# Designing a minibinder against a Solirubrobacterales deaminase-reductase domain protein

The target was a bacterial bifunctional deaminase-reductase C-terminal domain-containing protein from Solirubrobacterales.

Target sequence: MPPDRDRVRADDHRLPADRGRLLALARPGARPRAHRADPPTVLSDDRLTPLDAAAAPRPARDVVGALRLDEPVGDRPRVAAAMIVSADGRAQLTDRSVGLGNAADRALLRELRTGADAVLAGTRTLHAERYATLLDDDQREHRLAHGRAPHPVVVTVSRRLDVPVAEIPLFDEAGVPIVVATEEQTATLEGCDADVEVARFTPGTLDFPGVLAHLADAHGVRGVSCEGGPGLLRQLIAQECLDDLLVTVAPKLVAGETLTMLTGDRFGDTGIDLALADVHRAGDHLFLHYTREHP

Starting binder sequence: MIRARAYVINKDEEEIKEFLEKLEEEYGVDIEYKMKKLDDGFEDYIFLKMEIDTDVEEEELELEFSKLGDIFVEEEEEEE

The two are predicted to dock like this:
Amino acid sequence: MPPDRDRVRADDHRLPADRGRLLALARPGARPRAHRADPPTVLSDDRLTPLDAAAAPRPARDVVGALRLDEPVGDRPRVAAAMIVSADGRAQLTDRSVGLGNAADRALLRELRTGADAVLAGTRTLHAERYATLLDDDQREHRLAHGRAPHPVVVTVSRRLDVPVAEIPLFDEAGVPIVVATEEQTATLEGCDADVEVARFTPGTLDFPGVLAHLADAHGVRGVSCEGGPGLLRQLIAQECLDDLLVTVAPKLVAGETLTMLTGDRFGDTGIDLALADVHRAGDHLFLHYTREHP
Amino acid sequence: MIRARAYVINKDEEEIKEFLEKLEEEYGVDIEYKMKKLDDGFEDYIFLKMEIDTDVEEEELELEFSKLGDIFVEEEEEEE
């Protein structure tokens, strides 16, 4: 079951300059001149590179392998997140959504779960999507064959420990390790068949650097796959804890006032810059891999 | 009978009550509901469960409920 995804509502109705009419103006009597090539642009900022990769198509497992989710970033786990949007930047809504993914997108998400030591999702996402068993038998066998635990650690955050465990099937899955990071000091979660740990932070100190440090120190987590939601993803980005952002662009126009990839306050006046690390195509879907901009 | 759940982040309990009251008046229906405030670590949300006994088309009500946020419609049995 894909996680719920929110999207930004940005609308720019300003039209481009009327360049087509200028091109229609002929200049009679002008002698043709050999066009001088413009000086090469060192950065090639005004040039467009075609998306014609010379390499053969790659399975999703190889694409996920290139993320290096078994290689921490300094002292913390590496964090990747995968999100999907329509061509006009909209997310699908639950039950009424038009369906944005394809077989490659589903394979990518499957491989992220197979290759990560931990899966991070917001408590609202776990609740709304009624998360249950994440992996099938083949994925668990693959993990064991490669020296990983059969289940990734599922990580969520609840400041007050107000987790509605009776509404989230995953908490009844025996043998599934779940870490709930909280600022609650005494309450417990009861009625769970899953292996639940309550990781307690001093009030006012809960943040993703601390959560990621705990995952590394207590659980040996090297890589995390974040499954959203959009508010939690915003917090990962704001706290500089997201290393790889994978964006699938579906060949669909949705319009309307629909969900966006991220929710919450703006990232200042200029946003947060990304660097394009790779691009793939599967049918008419694009698969963008962004990292933080290099210094 | 339409059963739905919503996960609301942009309205408080009073705003939700006002929204539901307007919807009851517009469609001539009674909406039974329960609310619980929960948190997602860095923000709060309200979990809203609703039951509506009506002949109004599910899709039409779902569009109205989507104004609350993420909405999930469940077609649980009340059938004859």

All structures and changes in binding described here were computed, and none was measured.

1. The first variant, I9Y with G41W, was predicted to be severely damaging. In the starting design, the incumbent, binder I9 lay against target R124, while the backbone of loop residue G41 hydrogen-bonded to target V157 and R159. The variant could not be placed reliably on the target. Tryptophan may not have fitted where glycine approached so closely, though either mutation could have been responsible.

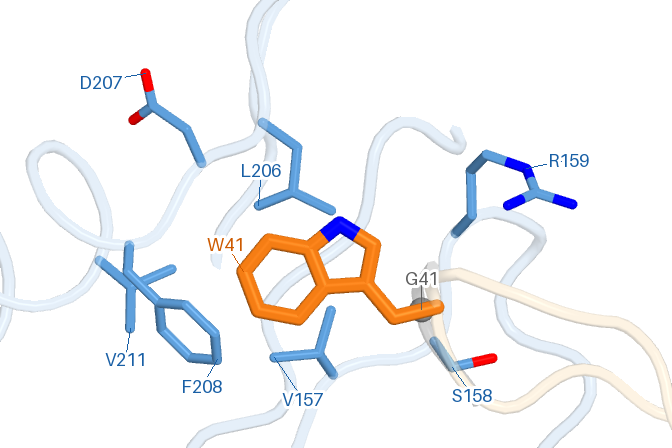
G41W is shown near target V157, R159 and F208, with the old residue gray, the new one orange and the target blue. Dashes in these pictures mark polar contacts in a single prediction; the discussion ignores those that don't recur across predictions.

2. Pairing I9Y with E62P was expected to reduce affinity greatly, and no dependable binding geometry emerged. Binder E62 had formed a salt bridge with target R96 from the second helix. Proline removed that charge and may have distorted the helix, but its effect could not be separated from that of I9Y.

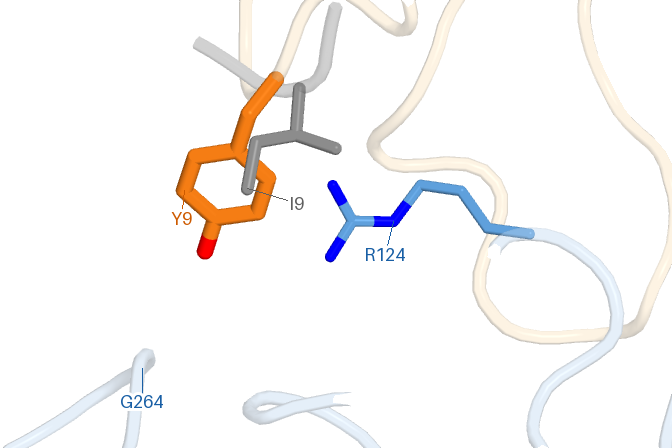
I9Y is laid onto the incumbent's pose beside target R124 and G264.

3. Y45A with E58I was far inferior to the incumbent by the score. Binder Y45 had rested on target R124 and hydrogen-bonded to target H127, whereas E58 only grazed target R96. The variant's placement was uncertain, but loss of the tyrosine's ring and hydroxyl seemed the likelier cause.

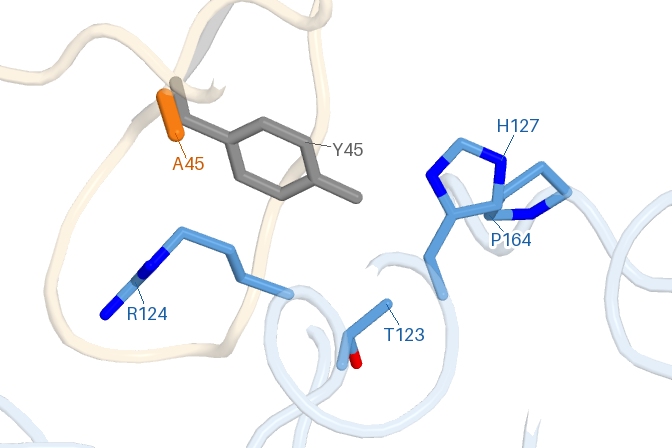
Y45A is shown with target T123, R124, H127 and P164.

4. A large loss of affinity was predicted for L38K with D40N, which had no trustworthy bound model. Binder L38 had touched target D162, and D40 had hydrogen-bonded to the backbone of target T123 and R124. Backbone NH groups at the start of a helix suit a carboxylate, so neutral asparagine may have been a poor substitute, although the lysine could also have contributed.

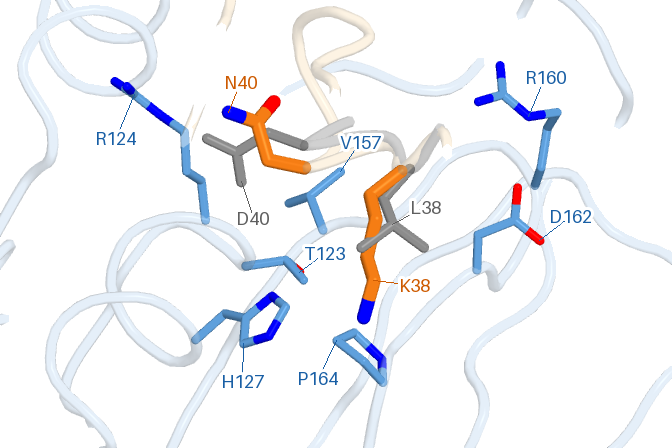
D40N and L38K are overlaid on the incumbent's pose near target T123, R124 and D162.

5. Y7R and D39G together were predicted to be highly damaging. Binder Y7 had covered target R124, H127 and A128. Binder D39 had hydrogen-bonded to target S158 and the backbone of R159 and R160, and formed a salt bridge with R160. Glycine could supply none of these side-chain bonds, and arginine may have been repelled by target R124, but there was no reliable complex to inspect.

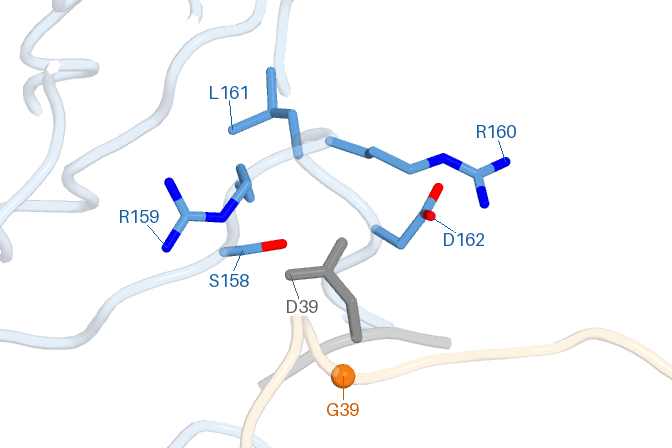
D39G is shown against the target loop from S158 to D162.

6. The variant carrying D39E and V73I was much inferior by the score and could not be positioned with confidence. Binder V73 had only brushed target D95, which pointed toward position 39. Glutamate kept the charge but added a methylene, suggesting that the hydrogen bonds to the target loop depended on aspartate's shorter reach.

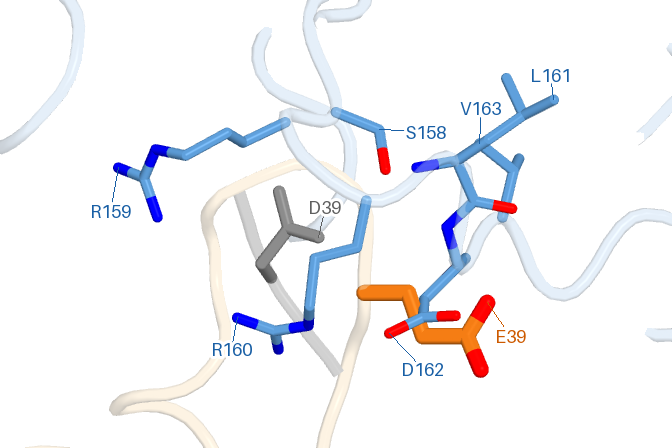
D39E is superimposed on the incumbent's pose beside target S158, R159 and R160.

7. L38F with F72R was expected to enhance affinity, and this variant became the incumbent. Binder F38 kept the contact with target D162 and also reached H127 and P164. Binder R72 formed a salt bridge with target E129 and a hydrogen bond to the A128 backbone, where phenylalanine had offered only packing. Both the broader ring and the complementary charge plausibly helped, but neither was tested alone.

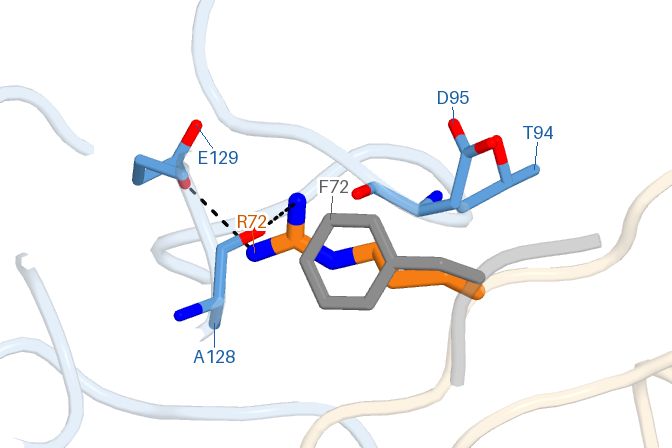
F72R is shown among target T94, D95, A128 and E129.

8. Against the new incumbent, Y7F with D40E was predicted to be very damaging. No credible bound arrangement was found. Phenylalanine preserved the ring that had lain on target R124, H127 and A128, so the stronger suspect was glutamate, whose extra length may have moved the carboxylate off the backbone of target T123 and R124.

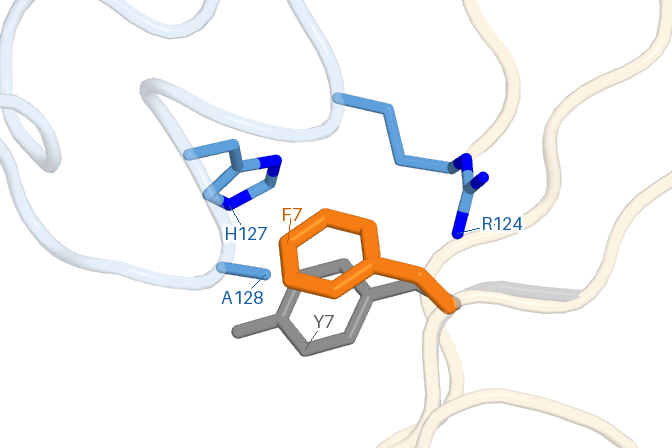
Y7F is laid onto the incumbent's pose next to target R124, H127 and A128.

9. I9E with R72K came out inferior by the score. Binder E9 gained a salt bridge with target R124 but lost isoleucine's contact with target T263. Binder K72 still paired with target E129, yet gave up the A128 backbone hydrogen bond and the D95 contact. Elsewhere, binder G41 lost its bond to target R159. An extra ion pair apparently did not repay these losses.

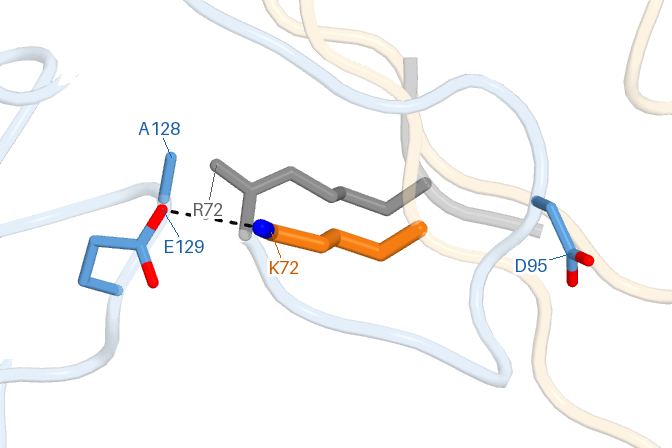
R72K is shown with target D95, A128 and E129.

10. Combining Y7F with F47Y was predicted to be advantageous, and both mutations were carried forward. Binder F7 retained the contacts with target R124, H127 and A128, while Y47 kept its packing and added a hydrogen bond to target E167. Binder R5 also bonded to the target A128 backbone, and binder E74 paired with target R130. A hydroxyl thus seemed useful at 47 and dispensable at 7, which strengthened the case against D40E in variant 8.

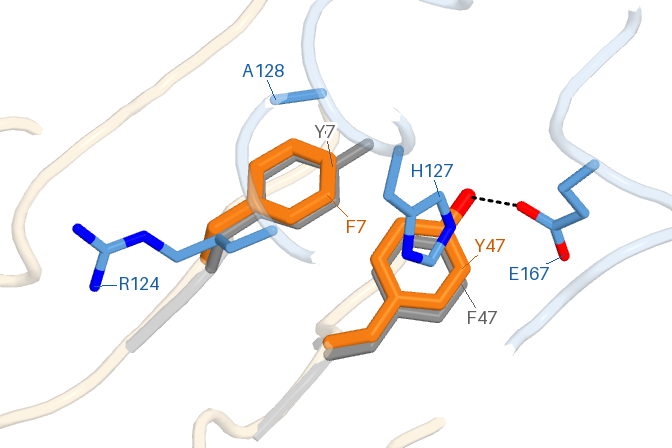
Y7F and F47Y are shown with target R124, H127, A128 and E167.

11. F7H with D44W was expected to reduce affinity sharply. The smaller, more polar H7 no longer touched target R124, and W44 gave up aspartate's salt bridge with target R160 without finding a lasting contact. The binder shifted, and its F38 and D39 lost contacts too, so the disturbance extended beyond the two mutated sites.

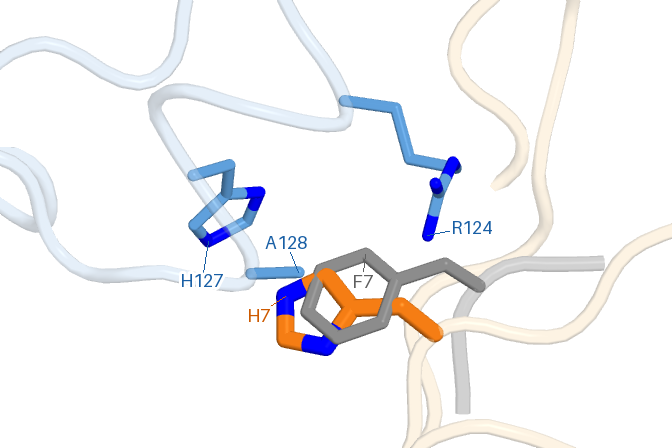
F7H is shown beside target R124, H127 and A128.

12. The score placed R5A with R72K as inferior to the incumbent. Binder R5 and R72 had each hydrogen-bonded to the backbone of target A128. Alanine made no persistent contact, lysine kept only the salt bridge with target E129, and binder E74 parted from target R130. As in variant 9, arginine at 72 appeared to offer more than charge, though lysine was never tried alone.

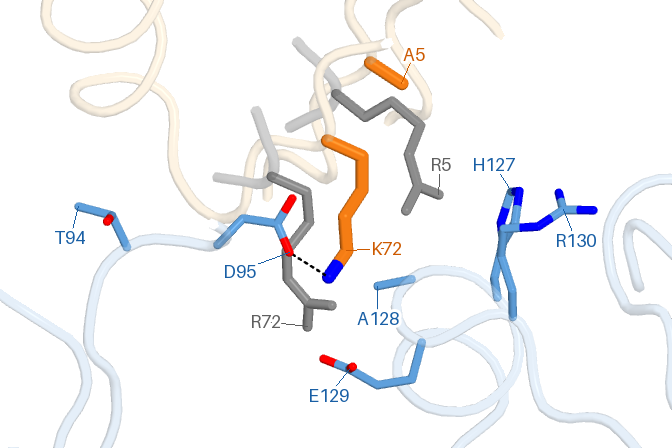
R72K and R5A are shown near target T94, A128, E129 and R130.

13. D39H with E75W was predicted to be strongly damaging. Binder H39 merely leaned on target R160, without aspartate's hydrogen bonds or salt bridge, and W75 lost glutamate's contact with target R96. The binder moved, and its D40 let go of the target T123 and R124 backbone. The neighboring aspartates may therefore have worked as a single anchor.

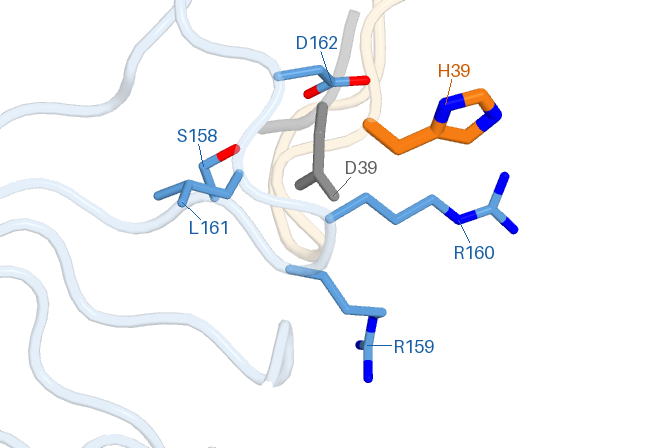
D39H is shown alongside target S158, R159, R160 and D162.

14. E43N with Y45E was far inferior by the score, leaving the binding mode unresolved. Binder E43 had formed a salt bridge with target R124, while Y45 lay on that arginine and bonded to target H127. Placing a carboxylate at 45 evidently did not compensate. Together with variant 3, this suggested a need for the tyrosine, although both variants carried a second mutation.

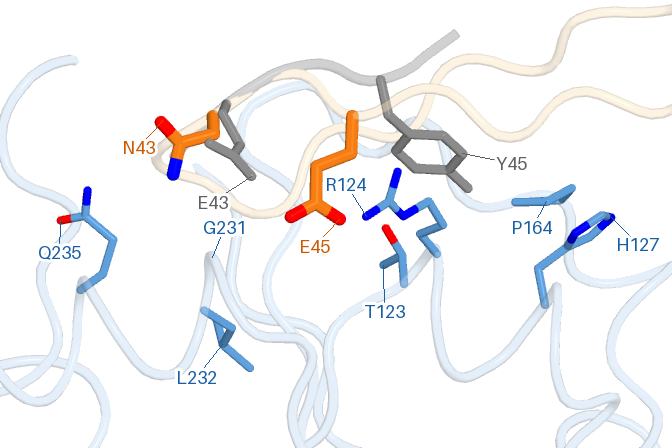
Y45E and E43N are shown with target residues including R124, H127 and Q235.

15. F42W with L48V was expected to enhance affinity and replaced the incumbent. Binder F42 had contacted target D207, F208 and Q235, and the larger indole kept these while extending to V157, R159 and L206. Position 48 had no stable contact with the target before or after. Fuller packing at 42 was thus the likelier explanation, apparently outweighing the loss of binder D39's salt bridge with target R160, though an indirect effect of valine remained possible.

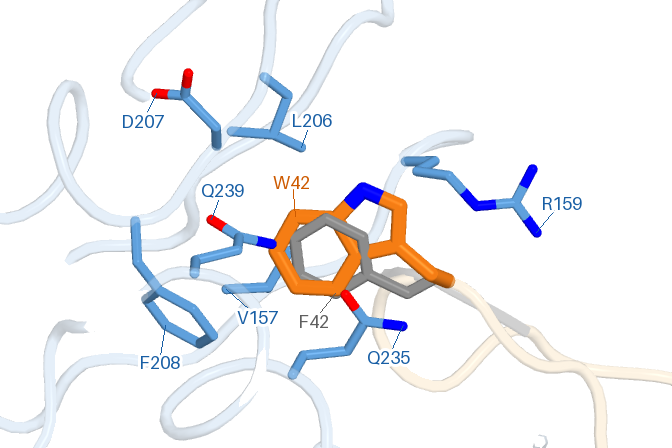
F42W is shown among target V157, R159, L206, D207, F208 and Q235.

16. F7Y with R72F, which restored two starting residues, was predicted to be damaging and was not kept. Binder Y7 touched the same target residues as F7. Binder F72 still lay on target A128 but lost both the hydrogen bond to its backbone and the salt bridge with target E129. Those missing polar contacts offered the simplest explanation.

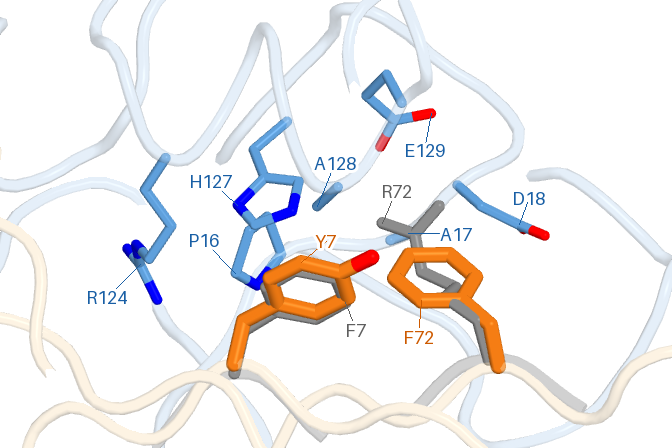
R72F and F7Y are shown near target R124, H127, A128 and E129.

The best design overall was variant 15, which carried Y7F, L38F, F42W, F47Y, L48V and F72R. It was far superior to the starting design by the score, and its interface was modelled with confidence.

Final binder sequence: MIRARAFVINKDEEEIKEFLEKLEEEYGVDIEYKMKKFDDGWEDYIYVKMEIDTDVEEEELELEFSKLGDIRVEEEEEEE

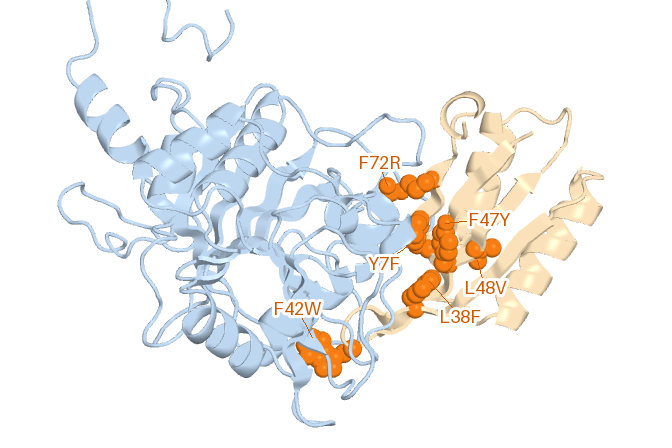
The whole final complex is shown with the target pale blue, the binder pale orange and the side chains that differ from the start as orange spheres.

The predictions favored a binder anchored by two short carboxylates, with D39 bonding to the target's S158 to R160 loop and D40 to target T123 and R124. Next to them, binder G41 met the backbone of target V157, and a large aromatic at 42 spread across the patch around target F208. Aromatic rings at binder positions 7, 38, 45 and 47 surrounded target H127, with tyrosine at 45 and 47 bonding to target H127 and E167, respectively. Arginines at binder positions 5 and 72 engaged the target A128 backbone, and R72 also paired with target E129. Binder I9 added packing against target R124, while the acidic D44 and E74 paired with target R160 and R130.

The predictions disfavored variants that lengthened or neutralized either anchoring aspartate, put bulky rings at 9, 41 or 44, removed the ring at 45, placed histidine or arginine at 7, or replaced the arginines at 5 and 72. Because mutations always came in pairs, these preferences were inferences, best supported where several variants agreed, as at positions 39, 40, 45 and 72.